The target is a glutaredoxin from an unclassified Rhodanobacter, possibly one domain of it.

Target sequence: MTLAHPLLSPQPTDAMHIVVYQSEHCPVCRRVTAELVDVCRQLDAATEVREVLAHLEQAARLGITRPPAVIVDGRLFGQGHGVSTKLRRKWLA

Starting antibody Fv, numbered sequentially along each chain: VH: EVQLVESGGGLIQPGGSLRLSCAASGLTVSNSDMSWVRQAPGKGLEWVSVIFDRGSTYYADSVKGRFTISRDNSKNTLYLQMNSLRAEDTAVYYCARITTSRSESVWGQGTTVTVSS VL: DIVMTQSPSFLSASVGDRVTITCRASQGIGFFLAWYQQKPGKAPKLLIYAADTLQSGVPSRFSGSGSGTEFTLTISSLQPEDFATYYCQQFNAKLLTYTFGPGTKVEIK

A model of the two together, with the target as the first chain:
């Protein structure tokens, strides 16, 4: 049996990779993370969501101090309550 | 039930060495950010060292170069190697898991290190 | 290292009083702050993490607030079991290290 092509691919071959750092303890994170996931779907971007407190060392090394934060292709793009608007303006405007 | 049990404390002369052990049960040391915290008699809490779940280590300035945190994942045990001990290292030493989003903070009962001539 | 201070260092209060303890960081630490309670001869007990989130099993009379450089722990109605020393503790994302405040001792009046 050959399963050369899984029915769903979580990461297109040339798609940008977006990691969202958020926290259950961040007042605005539920809303803003939902907005970010929607933007990522419109961009067809490979997307991962992480809890800051479960990835504390990694978040600190990326300069994350104000969740929610967006990492695009391994680099901090932006953070804070306005980051979904910033991402939309950069890539969907 | 989650438990951390420290051992290896004792009386040592200045310049001596000790290794503290922290045996864990009910949690996996390699999946946790694990710390040592000490408290000198009559004083406040002082963080000493952390080993993050990915294995990197960090130290308070007061112990850098003298103390080494490590773990043995097969024994589920955290260690603190203490070299070049000084009188100001006298304290109760606690092993602790730093809180994550899902996990409760866990502390041992402490082991006493006394550095005295 | 980030310097942490606590105010007051010591307070005397009666059962039923509202108690407020302040913790200040020398630079911004976001919401990476926890509050601990310690009684003599015992290990510290976590009360609050992420500045304002109550740890499971901690009575609702405890609350935390603040962000950035200034944080408070409030006990809305002090109980006999609350006489203890309280420490704030921060994570320094720049150095990947932790620091405790010097503590606030709460004693019965």

All structures and outcomes here are computed predictions, not laboratory measurements.

## Mutant 1: Heavy 33 and 52, light 91

The swaps are heavy D33L, heavy F52K and light F91Y. Heavy D33 has no steady partner, heavy F52 rests against target E57, and light F91 covers target L56 and A60.

Predicted affinity decreases sharply, so the starting design remains the baseline. No reliable pose emerges. Lysine could pair with a glutamate, but losing one ring and making another more polar may cost too much packing.

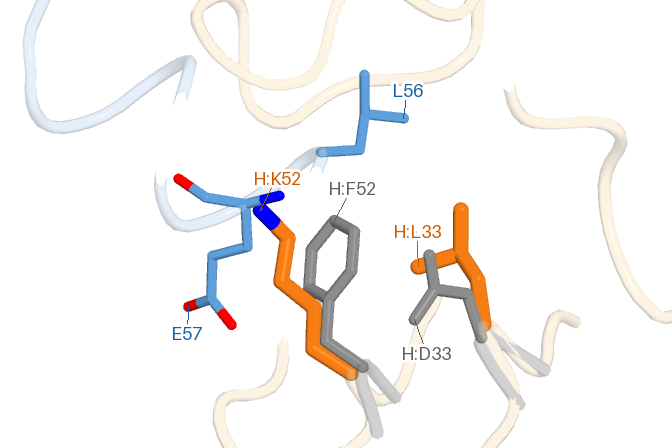
Heavy F52K and D33L overlaid on the baseline pose near target L56 and E57, with old side chains gray, new ones orange and target residues blue. Throughout, dashed lines are the polar contacts of just the one model drawn; the discussion ignores those that don't recur across predictions.

## Mutant 2: Light 53 and 91

Light T53H replaces a threonine that hydrogen-bonds to target H25, while light F91L removes the ring over target L56 and A60.

The modelled interaction gets much weaker, and its geometry is uncertain. Histidine may be too bulky to preserve the hydrogen bond, and leucine may cover the helix less fully.

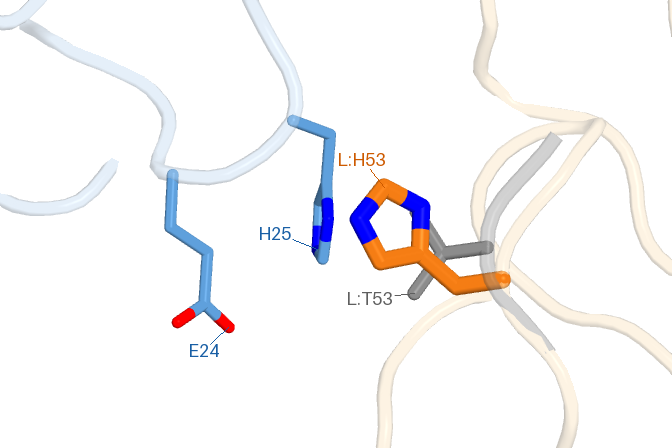
Light T53H beside target E24 and H25.

## Mutant 3: Heavy 104 and light 30

Heavy E104K reverses a CDR-H3 charge that has no steady target contact. Light G30S adds a side chain where CDR-L1 grazes target T65.

Predicted affinity increases, and both swaps enter the baseline. Light S30 brushes target T65, R66 and P67, and light F32 gains target P67. Light A93 shifts from target A60 to T65, joined by light K94. Serine may settle the light chain against this loop, though heavy K104 could contribute from a distance.

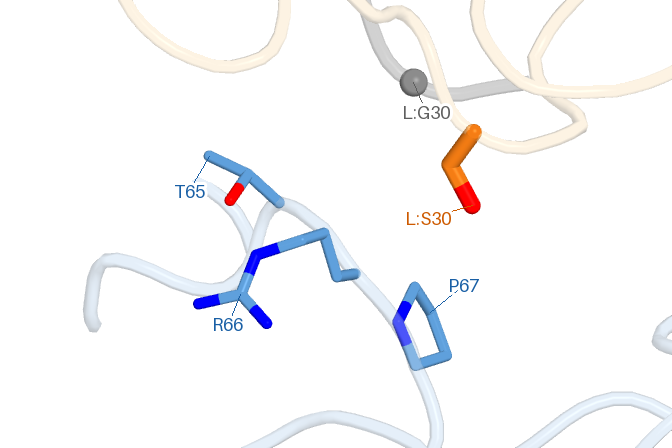
Light G30S beside target T65, R66 and P67.

## Mutant 4: Light 52, 91 and 93

Light D52S, F91L and A93N change, respectively, a faint contact with target H25, the cover over target L56 and A60, and a methyl group against target T65.

Together they are predicted to weaken binding greatly. Without a dependable pose, lost ring packing and crowding by asparagine are only possible explanations.

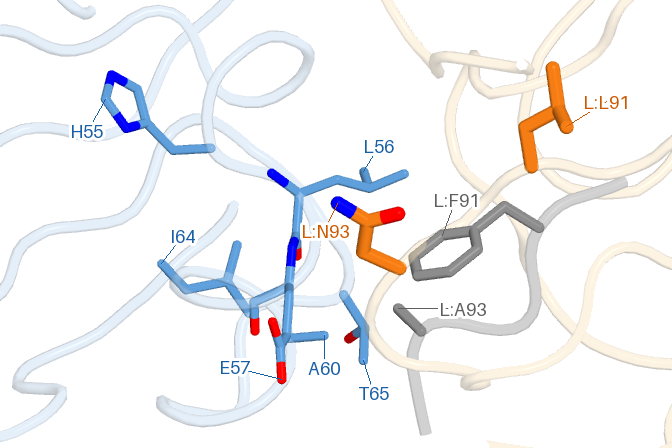
Light A93N and F91L overlaid on the baseline pose near target L56, A60 and T65.

## Mutant 5: Heavy 100 and 102, light 96

Heavy T100V and R102N accompany light L96G. Heavy T100 skims target L53, heavy R102 has no regular partner, and light L96 lies against target E57 and A60.

Predicted affinity decreases steeply, with no clear binding arrangement. Glycine is a plausible cause, since it removes a packing side chain and loosens the backbone.

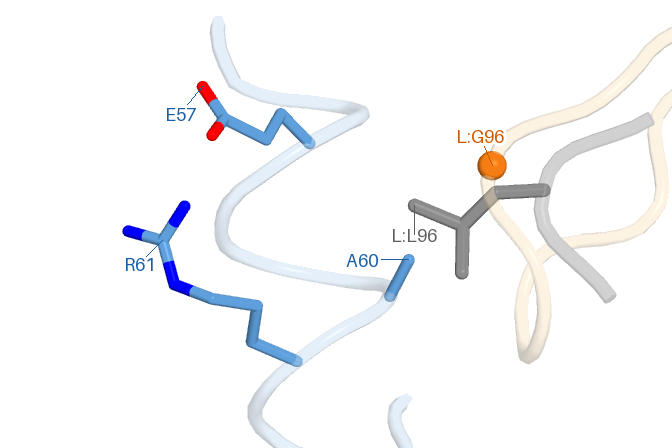
Light L96G beside target E57, A60 and R61.

## Mutant 6: Heavy 102, light 30 and 50

Heavy R102Y changes an unengaged residue, light S30M replaces the serine near target T65 to P67, and light A50Q enlarges a side chain against target H25.

The trio is predicted to diminish binding substantially. Light Q50 hydrogen-bonds to target S23 and reaches target L53, which heavy Y102 grazes. However, light T53 loses its hydrogen bond to target H25, and light F31 and F32 lose target C26 and P67, respectively. The added bulk seems to displace more valuable contacts than it creates.

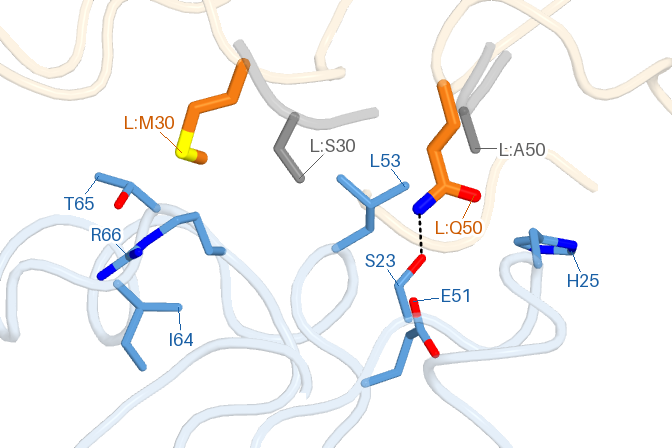
Light A50Q and S30M near target S23, H25, L53 and T65.

## Mutant 7: Light 31 and 53

Light F31R replaces a ring touching target S23, C26, V52, L53 and P67. Light T53L removes the hydroxyl beside target H25.

The modelled interaction gets far weaker and has no trustworthy pose. Arginine probably suits this largely nonpolar patch poorly, and leucine's side chain cannot hydrogen-bond.

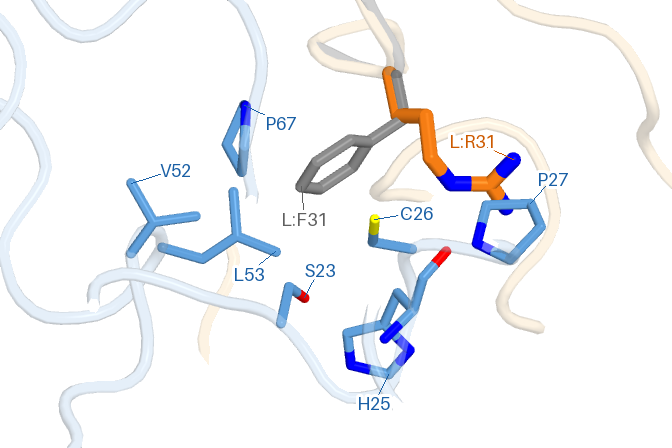
Light F31R overlaid on the baseline pose among target S23, C26, V52, L53 and P67.

## Mutant 8: Heavy 52 and 54, light 49

Heavy F52R, heavy R54G and the framework swap light Y49N alter residues resting on target E57, Q58 and H25, respectively.

Predicted affinity decreases greatly, and the antibody's placement is unresolved. Removing two rings and a long side chain likely strips packing from both chains at once.

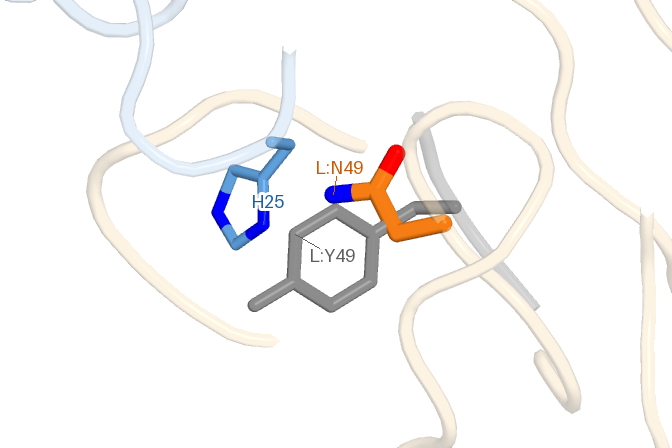
Light Y49N overlaid on the baseline pose beside target H25.

## Mutant 9: Heavy 54, light 30 and 98

Heavy R54G removes the side chain on target Q58, light S30G restores glycine near target T65, and light Y98F trims a ring that grazes target L56.

This set is predicted to weaken binding markedly. Heavy T100 gains target L53, but heavy G54 leaves target Q58, and light F31, F32 and A93 lose target C26, P67 and T65, respectively. That partly reverses mutant 3's gains, suggesting light S30 helps position its neighbors.

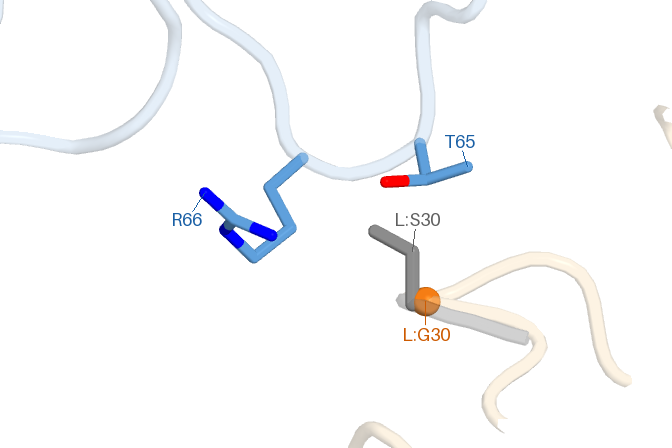
Light S30G near target T65 and R66, with the old binder overlaid on the new pose.

## Mutant 10: Light 93 and 94

Light A93S and K94S replace two CDR-L3 residues that press against target T65.

The modelled interaction gets much weaker, leaving no convincing pose. Two serines may offer too little nonpolar surface for the threonine's methyl group.

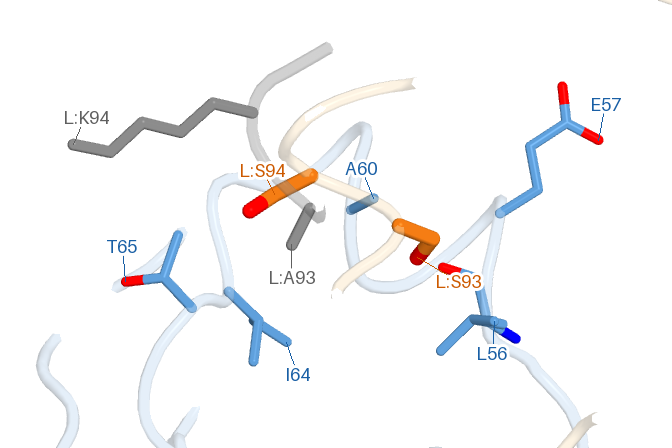
Light A93S and K94S overlaid on the baseline pose near target A60, I64 and T65.

## Mutant 11: Light 32 and 93

Light F32L shrinks a side chain spanning target V52, L53, L56 and P67. Light A93S adds a hydroxyl beside target T65.

Predicted affinity decreases sharply. Light L32 keeps only target L56, light S93 moves to target A60, and light K94 loses target T65. Heavy R54 also approaches the like-charged target R50. New contacts, including heavy R102 with target E24, apparently cannot compensate.

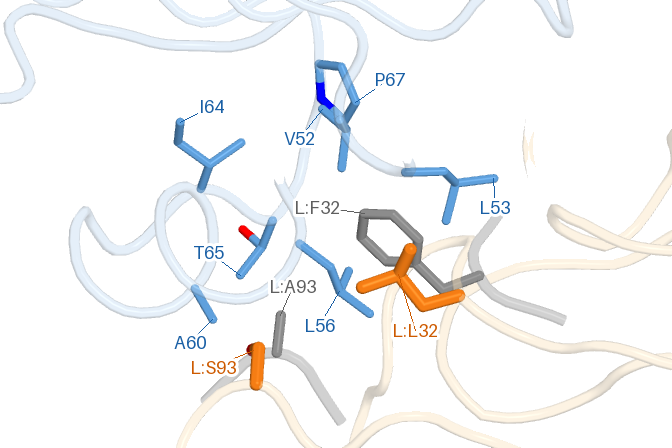
Light F32L and A93S near target V52, L53, L56, A60, T65 and P67.

## Mutant 12: Heavy 101, light 30 and 32

Heavy S101Y enlarges a residue against target L53. Light S30D puts a charge near target T65 to P67, and light F32H changes the ring over target V52, L53, L56 and P67.

These swaps are predicted to diminish binding severely, and no pose is well supported. Histidine may be too polar for the patch, while tyrosine may crowd it.

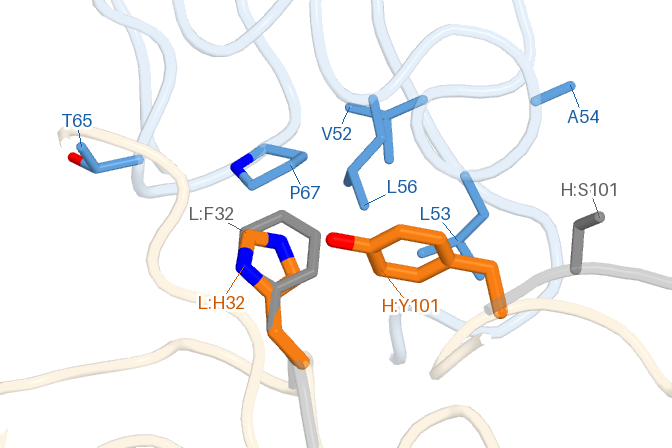
Light F32H and heavy S101Y overlaid on the baseline pose near target V52, L53, L56 and P67.

## Mutant 13: Heavy 100 and light 93

Heavy T100L and light A93V add hydrophobic bulk where the old residues skim target L53 and rest on target T65, respectively.

Predicted affinity decreases, though less drastically than in the earlier losses. Heavy L100 only brushes target L53 and L56. Light V93 keeps target T65 while light K94 loses it, so the branched valine may push its neighbor aside.

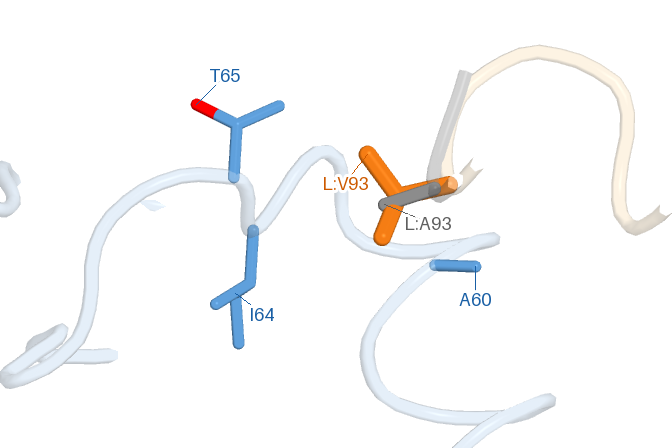
Light A93V beside target A60, I64 and T65.

## Mutant 14: Heavy 54 and 100

Heavy R54Y replaces the arginine along target Q58, and heavy T100L again alters the faint contact with target L53.

The modelled interaction gets far weaker, with no reliable geometry. A rigid ring may fit this polar surface less well than flexible arginine, although the leucine could share responsibility.

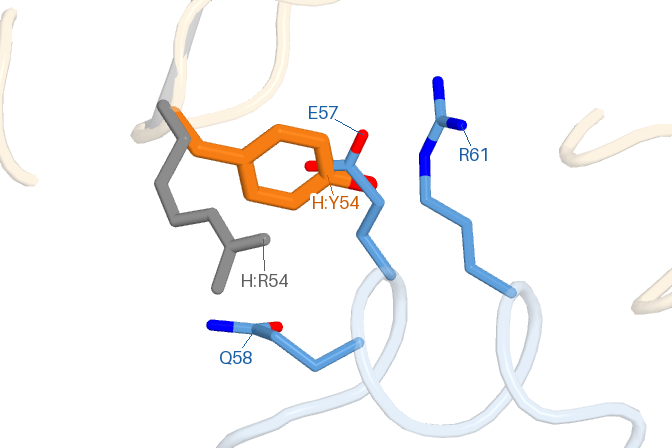
Heavy R54Y overlaid on the baseline pose near target E57, Q58 and R61.

## Mutant 15: Heavy 52, light 53 and 91

Heavy F52N, light T53S and light F91L shrink the side chains on target E57, on target H25, and on target L56 and A60, respectively.

Predicted affinity decreases steeply, and the pose is uncertain. Serine retains a hydroxyl, but all three swaps give up carbon surface, which probably loosens the fit.

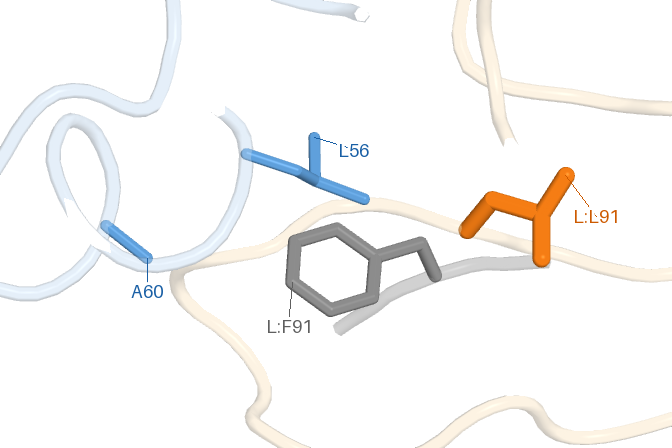
Light F91L overlaid on the baseline pose beside target L56 and A60.

## Mutant 16: Heavy 52 and light 94

Heavy F52Y adds a hydroxyl to the ring on target E57. Light K94L replaces the lysine against target T65.

The pair is predicted to weaken binding greatly. No dependable pose shows whether the extra hydroxyl, the branched leucine or the lost charge is responsible.

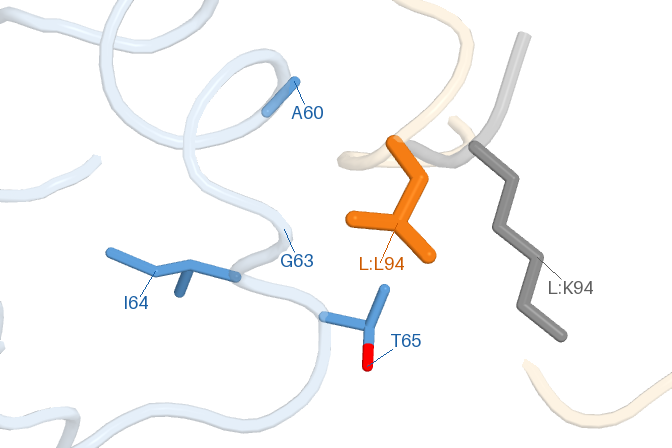
Light K94L overlaid on the baseline pose near target A60, G63, I64 and T65.

## Mutant 17: Heavy 54 and light 94

Heavy R54L and light K94R change the residues lying against target Q58 and T65, respectively.

The modelled interaction gets much weaker. Each new side chain only grazes its predecessor's partner. Leucine may lack the reach and polarity to suit the glutamine, though neither swap is tested alone.

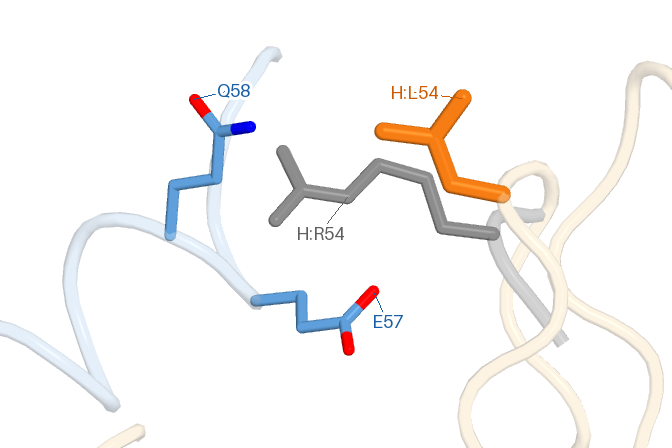
Heavy R54L beside target E57 and Q58.

## Mutant 18: Light 92, 94 and 98

Light N92D, K94R and Y98F all fall in CDR-L3. Light N92 has no steady partner, light K94 rests on target T65, and light Y98 skims target L56.

The combination is predicted to strengthen binding and becomes the baseline. Contacts do not explain the gain: light D92 remains unengaged, and light R94 and F98 touch only faintly. Since light K94R and Y98F are tolerated here, suspicion in mutants 17 and 9 shifts toward their companion swaps.

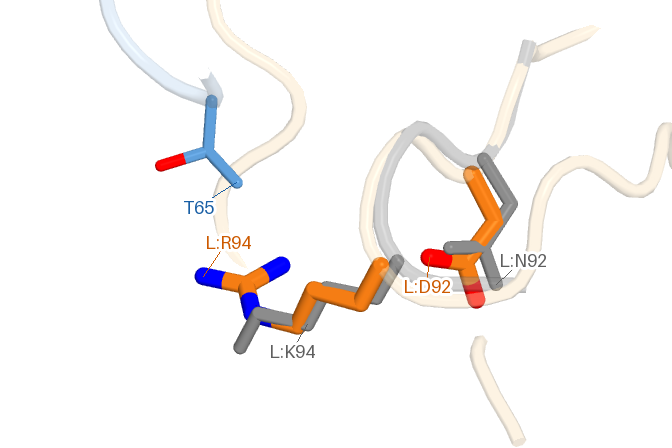
Light K94R and N92D near target T65.

## What the predictions favor

Mutant 18 is the best design overall, with predicted affinity far above the start. It carries heavy E104K and light G30S, N92D, K94R and Y98F, and its modelled interface is moderately confident.

Final sequence: VH: EVQLVESGGGLIQPGGSLRLSCAASGLTVSNSDMSWVRQAPGKGLEWVSVIFDRGSTYYADSVKGRFTISRDNSKNTLYLQMNSLRAEDTAVYYCARITTSRSKSVWGQGTTVTVSS VL: DIVMTQSPSFLSASVGDRVTITCRASQGISFFLAWYQQKPGKAPKLLIYAADTLQSGVPSRFSGSGSGTEFTLTISSLQPEDFATYYCQQFDARLLTFTFGPGTKVEIK

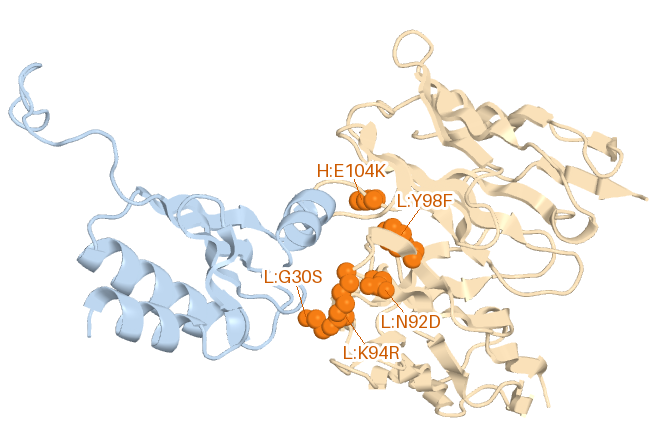
The final complex, with the target pale blue, the binder pale orange and side chains that differ from the start as orange spheres.

Every mutant combines swaps, so preferences at single positions are inferences. The predictions favor phenylalanines at light 31, 32 and 91, covering the target's hydrophobic V52, L53, L56, A60 and P67, with light L96 alongside. Target H25 appears to suit aromatic light Y49, small light A50 and hydrogen-bonding light T53. On the helix's polar stretch, heavy F52 and R54 lie against target E57 and Q58, while heavy S56 and Y58 hydrogen-bond to target E57 and R61.

Near target T65, the favored pattern is serine at light 30, alanine at light 93 and a long, positive side chain at light 94. The predictions argue against shrinking the central rings, making them polar, shortening heavy R54 or light L96, and adding bulk beside target H25 or T65. They favor changes around the rim that leave the aromatic core intact.